# Minibinder replacements against serine/threonine-specific protein phosphatase 2

The target is serine/threonine-specific protein phosphatase 2 from *Pseudovibrio axinellae*.

Target sequence: MNTLQKPYPTLPEGTRIYATGDIHGRYDLLEVMGKAIESNLTKRPVADPASIFLSDYIDRGPDSRKVIEFFLNHHQRTPQQICLKGNHEASLLEFLENPSTLYHWEGLGGLETLSSYGLSEHNLFSSDGAASVQTLFKDTLPKSHKDFFKSL

Starting binder sequence: MLRVLHVNEEGELSEVEIDPSDVAEFRREHPGVIPLVIFPDQAYGDEVAAIGRIYLEAVERGEIRVSR

The two are predicted to dock like this:
């Protein structure tokens, strides 16, 4: 049972949570934070550290693909990681099923995510429309990355 | 007080102490990658409590292993 006894729960002794949010394709900044977390844990060890990533990993920034690779590469497995699902990640998954949702995702910064996976400006703005973009994205999106998004 | 690690848009790392009730305002005032580090022993304010609940639920689901 997920019982919080009061509005201000007390975590078990020996627990530390590193919560990181709003990465939005900034792999350069995520890398700095990952090293800061490792350093903090080394200097101040605890028995049960965990990292929580608060969604919004993709879109807007330039390196969404590298952000997902960061999560897959075991860099954050000490401490154990939890990745939450946000509207940006849901929009990517929706686009994989329904190309007509591209315009909504574009408004969230999805073109930058598509570009980070290798779609060129000509691919993205071709007259062939959203179905063509979806086909190209499906061809370039690694299976491990698709599985990551589906696991959220 | 919470210890918050913050990386600004230039990649500069800082560590600050904030009142837990100010977490939401702090996040609004520091756009970009704004990490929140929750240290052990205390949970204050609604934002910190929500993060604690997420952790505890993950432990219950077996997604996080604990030493006890």
């Amino acid at each position: 049972m997920n019982t919080l006894q009061k509005p201000y729960p007390t975590l078990p002794e020996g627990t530390r949570i590193y919560a990181t949010g709003d990465i939005h394709g900034r792999y350069d900044l995520l890398e700095v934070m990952g090293k800061a977390i490792e350093s903090n844990l080394t200097k101040r060890p605890v028995a049960d550290p965990a990292s929580i990533f608060l969604s919004d990993y993709i879109d807007r920034g330039p390196d969404s693909r590298k952000v997902i690779e960061f999560f897959l590469n075991h860099h954050q497995r000490t401490p154990q990681q939890i990745c939450l699902k946000g509207n940006h990640e849901a929009s990517l998954l929706e686009f994989l099923e329904n190309p007509s949702t591209l315009y909504h995702w574009e408004g969230l910064g999805g073109l930058e995510t598509l570009s980070s996976y290798g779609l060129s400006e000509h691919n993205l703005f071709s007259s062939d429309g959203a179905a063509s973009v979806q086909t190209l994205f499906k061809d370039t999106l690694p299976k491990s990355h698709k599985d990551f998004f589906k696991s959220l | 007080m919470l210890r918050v690690l913050h990386v600004n848009e230039e990649g500069e790392l800082s560590e600050v102490e904030i009142d837990p009730s100010d977490v939401a305002e702090f996040r609004r005032e520091h756009p970009g990658v704004i990490p929140l580090v929750i240290f052990p022993d205390q949970a204050y304010g609604d934002e910190v409590a929500a993060i604690g609940r997420i952790y505890l639920e993950a432990v219950e689901r077996g997604e996080i292993r604990v030493s006890r």

All structures and binding changes described here are computed predictions, not measurements.

## Arg3Tyr/Glu15Arg

After Arg3Tyr/Glu15Arg, the binder is predicted to hold the target more loosely than the starting design does. Arg3, on the binder's first strand, lies against target Arg44 despite their like charges. Tyrosine removes that repulsion but keeps little of the contact. On the second strand, binder Glu15 grazes the same arginine, while Arg15 has no stable partner. Losing an acid near target Arg44 may outweigh the relief at position 3. The starting design stays.

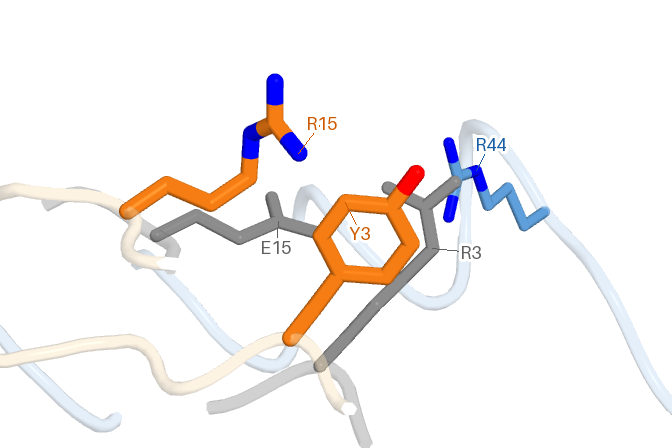
Arg3Tyr/Glu15Arg beside target Arg44, with old side chains in gray, new ones in orange and target residues in blue. Only one of the repeated predictions is pictured each time, with dashes for its possible hydrogen bonds; some don't hold up in repeat predictions, and the text doesn't count them.

## Leu5Val/Glu15His

Leu5Val/Glu15His weakens predicted binding. Leu5, on the binder's first strand, lightly touches Met33 and Ala36 of a target helix, and the shorter valine reaches only Met33. Binder His15 loses the glutamate's faint contact with target Arg44. Both mutants so far give up Glu15, which hints that its charge is useful, though neither isolates it. The starting design stays.

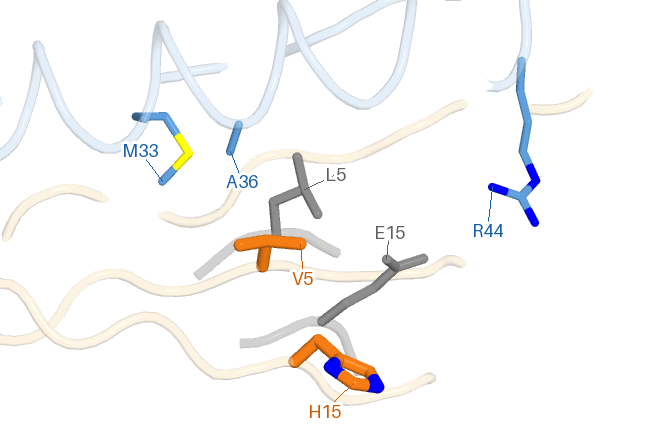
Leu5Val/Glu15His with target Met33, Ala36 and Arg44.

## Pro40Ser/Glu63Arg

Pro40Ser/Glu63Arg seems to help binding in the model. Both positions lie in binder loops. Pro40 rests on target Thr15, whereas serine only brushes Thr15 and Leu11, and residue 63 stays at the fringe of target Gln80 with either charge. Neither change explains the gain directly, although binder Ile34 picks up packing against target Thr20 and Met33. This mutant becomes the best design so far.

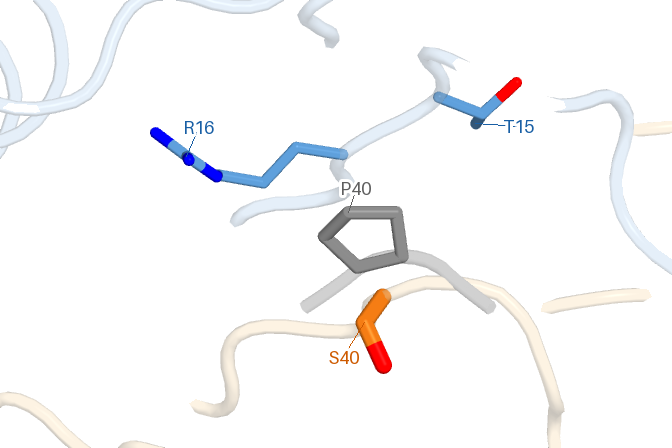
Pro40Ser with target Thr15 and Arg16.

## Ser40Pro/Ala43Ile

Per the model, Ser40Pro/Ala43Ile probably boosts affinity by a wide margin. The restored binder proline settles against target Leu11 and Thr15. In the same binder loop, Ala43 hardly reaches target Tyr8 and Pro9, while isoleucine packs against Pro9 and Leu11. Binder Leu36 also gains a backbone hydrogen bond with target Ala19, as binder Ile34 loses its packing. Better nonpolar cover of the target's N-terminal loop is a plausible cause, but the credit cannot be divided. Both replacements are carried forward, along with Arg63.

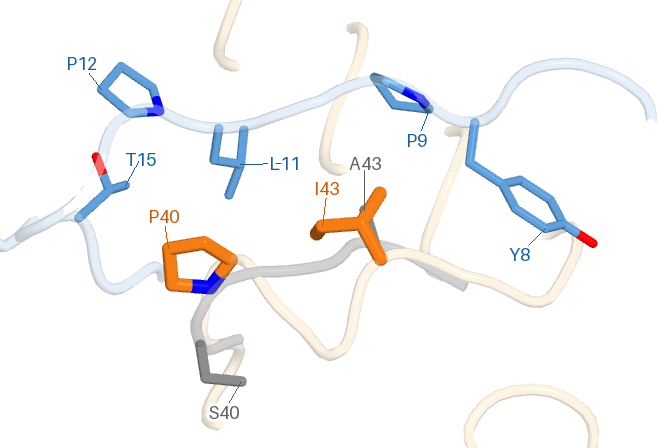
Ser40Pro/Ala43Ile with target Tyr8, Pro9, Leu11, Pro12 and Thr15.

## Val7Ala/Ala49Thr

After Val7Ala/Ala49Thr, the modelled binder holds on far more loosely than the best design so far. Val7, on the binder's first strand, fits against Leu29, Val32 and Met33 of the target helix. Alanine scarcely reaches this greasy patch, and binder Leu5 and Leu13 come away from target Ala36. Thr49, in the binder's second helix, keeps the alanine's contact with target Tyr8 and adds Pro9. The lost helix packing is therefore the likelier cause. The pair is dropped.

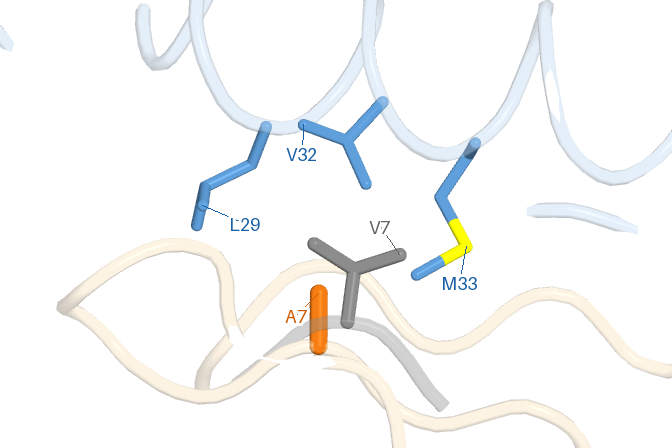
Val7Ala with target Leu29, Val32 and Met33.

## Asn8Glu

Asn8Glu sharply weakens predicted binding. This position on the binder's first strand only grazes target Leu29, before and after. Farther away, binder Pro40 loses target Leu11 and binder Ile51 loses target Ile17. The added negative charge may shift how the binder sits, but the local contacts do not explain so large an effect. Asn8 stays.

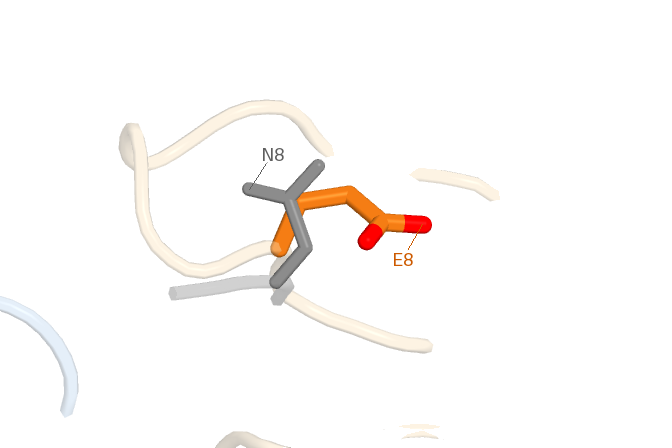
Asn8Glu on the binder, with no target residue near enough to be drawn.

## Glu9Gln

Glu9Gln seems to hurt modelled binding. Binder Glu9 sits in a loop and forms a backbone hydrogen bond to target Arg26. Glutamine keeps that bond and adds another to the same residue. The extra bond may be worth less than the attraction between a carboxylate and a nearby arginine. Glu9 stays.

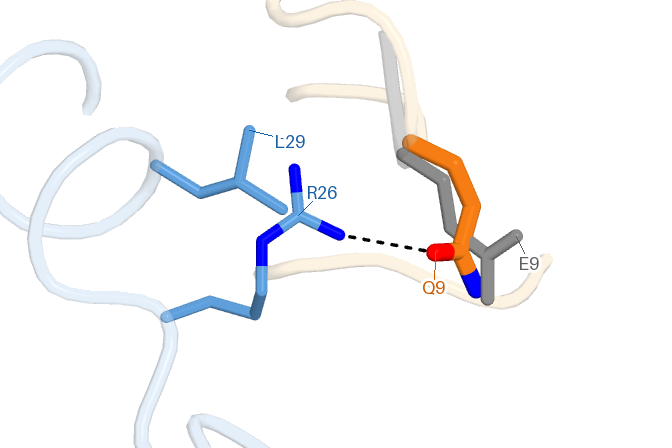
Glu9Gln with target Arg26 and Leu29.

## Gly45Trp/Ile54Gln

Per the model, Gly45Trp/Ile54Gln probably lowers affinity a great deal. Ile54, in the binder's second helix, packs against target Ile52 and Leu84, and the polar glutamine retains only Leu84. At binder loop position 45, tryptophan makes no more of target Tyr8 than glycine does. Nearby, binder Pro40 and Ile43 lose target Leu11, and Ile43 also loses Pro9. A disturbed loop and an amide on a hydrophobic surface could both contribute. Neither replacement is kept.

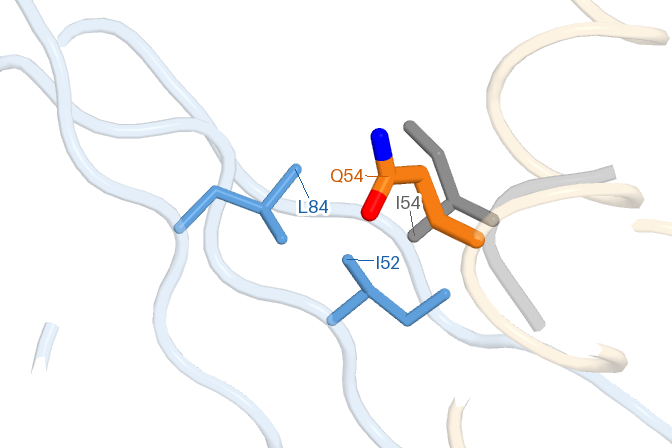
Ile54Gln with target Ile52 and Leu84.

## Ile38Asn

After Ile38Asn, the binder's predicted hold is much looser than that of the best design so far. Ile38 belongs to the binder's third strand and pairs backbone to backbone with target Ile17. Asparagine makes no lasting contact, and its binder neighbours Val37 and Phe39 lose target Arg16. Isoleucine favors strand geometry far more than asparagine does, so the side chain probably helps hold the backbone in place for pairing. Ile38 stays.

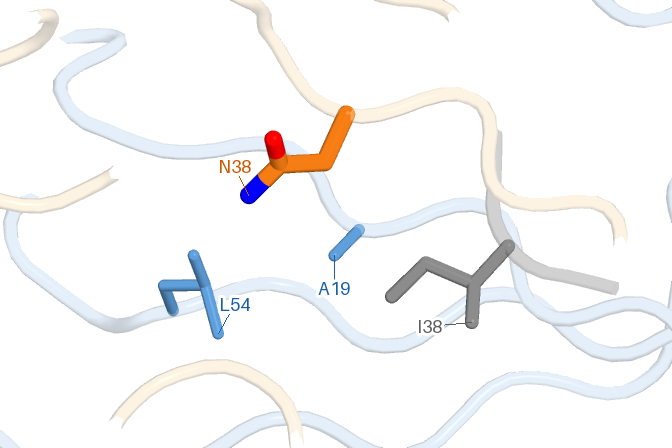
Ile38Asn with target Ala19 and Leu54, the old binder overlaid on the new pose.

## Pro40Leu/Tyr55Phe

Pro40Leu/Tyr55Phe greatly weakens computed binding. Leucine only skims target Leu11 and Thr15, where the binder's loop proline sits snugly, and binder Tyr44 loses target Tyr8. In the binder's second helix, Phe55 keeps the tyrosine's packing against target Leu11, Thr15, Ile17 and Ala50. The contacts point toward position 40, but serine appeared there in an improved mutant, so proline is not always required and the missing tyrosine hydroxyl may matter too. The pair is dropped.

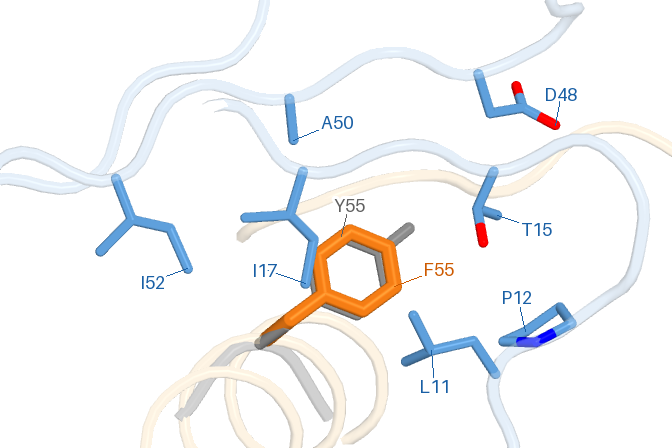
Tyr55Phe with target Leu11, Pro12, Thr15, Ile17, Asp48, Ala50 and Ile52.

## Asn8Phe/Ile54Lys

Asn8Phe/Ile54Lys seems to hurt binding badly in the model. Binder Phe8, like the asparagine, hardly meets target Leu29. Binder Lys54 keeps target Leu84 but loses Ile52, and brings a charge to a nonpolar patch. Binder Ile34 also takes over from Val33 against target Ile23, Leu29 and Met33, suggesting that the third strand has shifted. Position 54 is again a suspect, though Phe8 cannot be cleared. Neither replacement is kept.

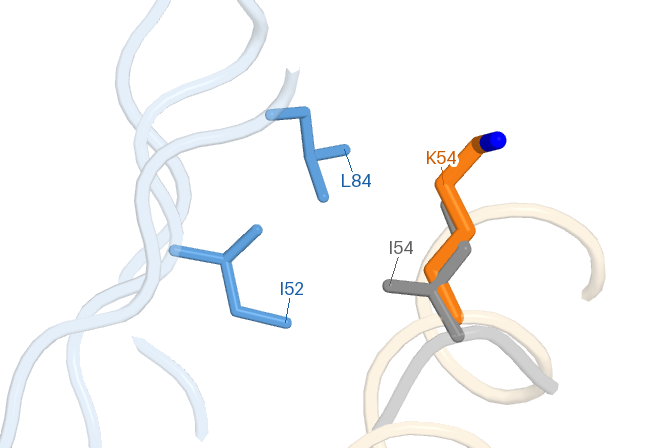
Ile54Lys with target Ile52 and Leu84.

## Leu13Glu

Per the model, Leu13Glu probably lowers affinity steeply. Leu13, on the binder's second strand, rests on target Ala36, while glutamate lies against target Val32 instead. Neither target side chain can hydrogen-bond to a carboxylate, so the likely cost is a charge partly shielded from water in place of a hydrophobic contact. Leu13 stays.

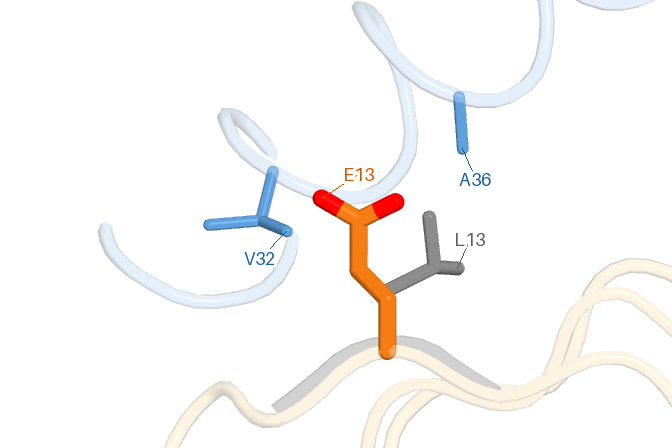
Leu13Glu with target Val32 and Ala36.

## Ile54Gly

After Ile54Gly, the binder is expected to hold on far more loosely than the best design so far. Glycine leaves target Ile52 and Leu84 without this partner, and the loss spreads: binder Phe39, Pro40 and Ile51 come off target Arg16, Thr15 and Ile17, respectively. This single replacement shows that position 54 matters in its own right. Glycine probably both opens a gap and loosens the binder's helix. Ile54 stays.

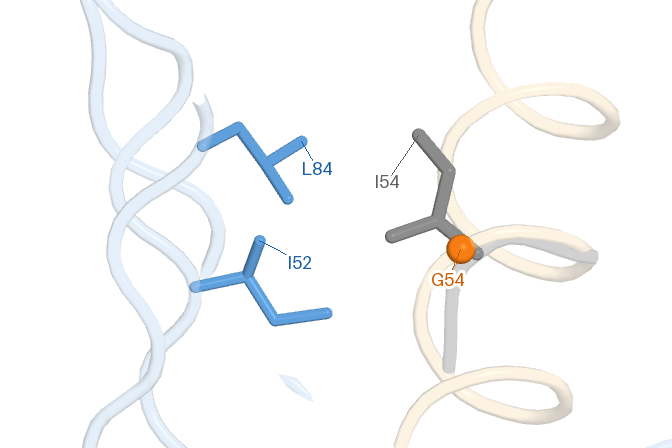
Ile54Gly with target Ile52 and Leu84.

## Pro35Thr

Pro35Thr strengthens predicted binding. Pro35, in the binder's third strand, packs against target Met33 and Ile37. Threonine keeps both, adds target Tyr18 and hydrogen-bonds to target Thr20. Next door, binder Ile34 gains a backbone hydrogen bond with target Gly21, and binder Ile38 now packs against target Ile17, although binder Ile54 loses target Ile52. Replacing a rigid proline with a strand-favoring residue probably lets the pairing between the two proteins run farther. This mutant becomes the best design so far.

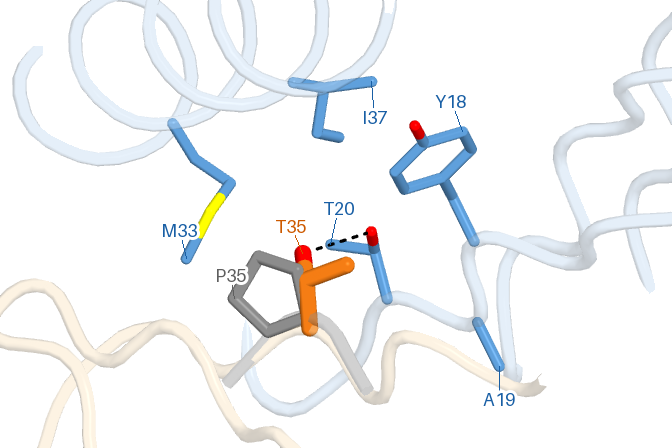
Pro35Thr with target Tyr18, Ala19, Thr20, Met33 and Ile37.

## Asn8His

Asn8His seems not to matter for predicted binding. Binder His8 makes the same glancing contact with target Leu29 as asparagine, and binder Thr35 adds some packing against target Thr20. The tolerance of a largely neutral polar residue fits the idea that charge was the trouble with glutamate here, although that mutant lacked Thr35. Asn8 stays.

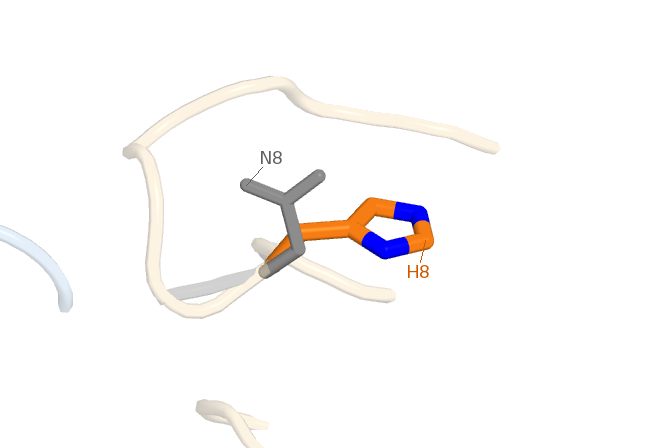
Asn8His on the binder, with no target residue within drawing range.

## Ile43Ala/Tyr44Asp

Per the model, Ile43Ala/Tyr44Asp probably leaves affinity about where it is. In the binder loop, Ala43 gives up target Pro9 and Leu11 and meets Tyr8 instead, while Asp44 keeps only a trace of the tyrosine's contact with target Tyr8. Binder Ile38 and Ile51 also lose packing on target Ile17, and binder Tyr55 loses target Leu11. The contacts do not explain why this costs so little. The best design so far is retained.

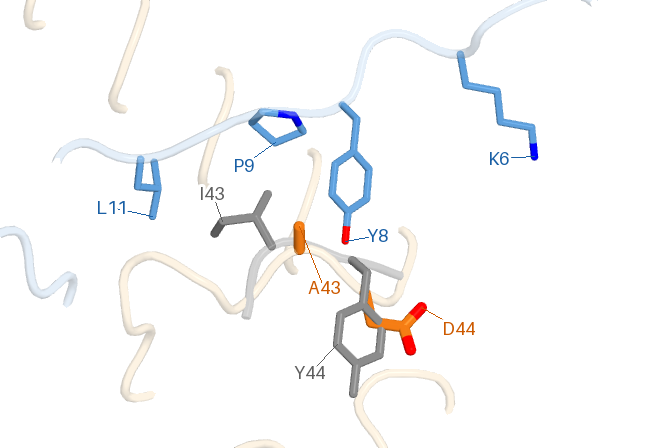
Ile43Ala/Tyr44Asp with target Lys6, Tyr8, Pro9 and Leu11.

## Ile43Ala/Tyr44Glu

After Ile43Ala/Tyr44Glu, the modelled binder holds on about as tightly as the best design so far. Binder Ala43 now has no consistent partner, while the longer Glu44 preserves packing against target Tyr8. Ile43 thus appears dispensable, at least with Thr35 present and an acid at position 44, which cautions against crediting it alone for the earlier large gain. Ile43 and Tyr44 stay.

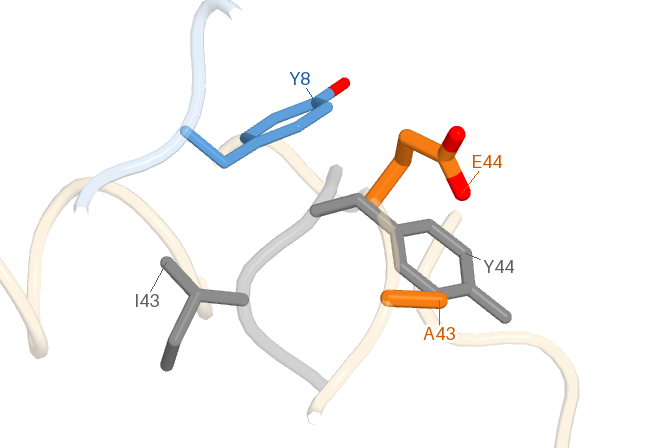
Ile43Ala/Tyr44Glu with target Tyr8, the old binder overlaid on the new pose.

## Arg27Lys/Phe39Tyr

Arg27Lys/Phe39Tyr leaves predicted binding essentially unchanged. Arg27, in the binder's first helix, forms a salt bridge with target Asp22, whereas lysine loses it and merely brushes target Leu54. At binder loop position 39, either aromatic ring lies against target Arg16. The salt bridge may contribute little, unless the tyrosine offsets its loss. Neither replacement is carried forward.

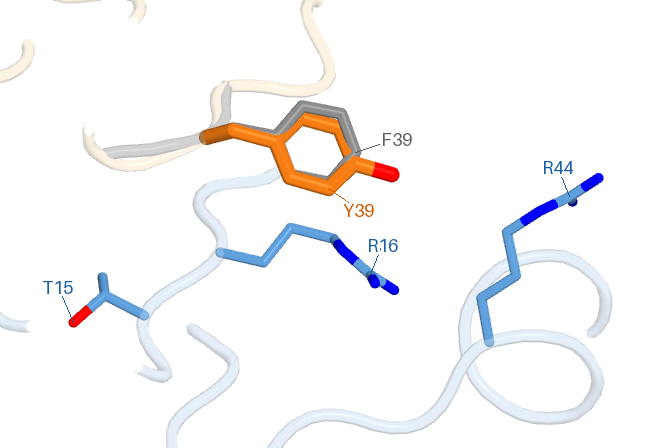
Phe39Tyr with target Thr15, Arg16 and Arg44.

## The best design overall

The best design is the Pro35Thr mutant, which differs from the start by Pro35Thr/Ala43Ile/Glu63Arg. Its predicted binding is far better than the starting design's, and the model is confident in its interface.

Final binder sequence: MLRVLHVNEEGELSEVEIDPSDVAEFRREHPGVITLVIFPDQIYGDEVAAIGRIYLEAVERGRIRVSR

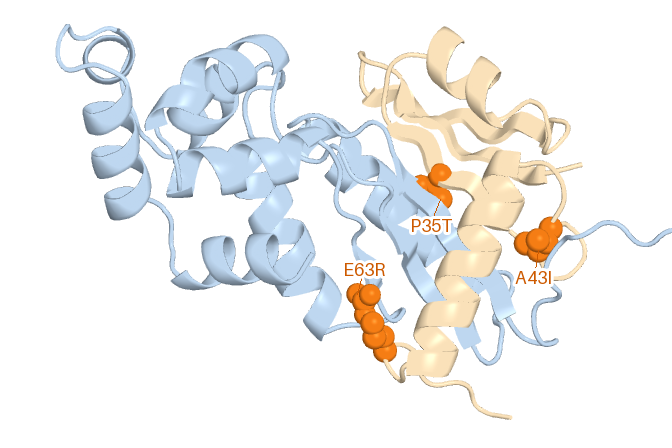
The whole final complex, with the target in pale blue, the binder in pale orange and the side chains that differ from the start as orange spheres.

## What the predictions favor against this target

The predictions favor a binder strand paired with the target's own, with binder Ile34, Leu36 and Ile38 bonding to the backbone of target Gly21, Ala19 and Ile17. Strand-forming side chains suit this stretch: isoleucine over asparagine at binder position 38, and threonine over proline at 35, where it can hydrogen-bond to target Thr20.

They also favor hydrophobic cover on both sides of that strand. Binder Val7 and Leu13 meet the target helix from Leu29 to Ala36, and a charge at 13 is strongly disfavored, as probably is a smaller residue at 7. On the other side, binder Ile54 meets target Leu84, and every mutant with glycine, glutamine or lysine there fares much worse. Binder Pro40 and Tyr55 cover target Leu11 and Thr15 and are safest kept, though their separate contributions are unresolved.

At the edges, the predictions favor glutamate at binder position 9 near target Arg26, and possibly at 15 near target Arg44, while disfavoring it at position 8. Binder positions 27, 39, 43 and 44 accept the paired replacements tried, making them reasonable places to vary while the strand pairing and hydrophobic patches are preserved.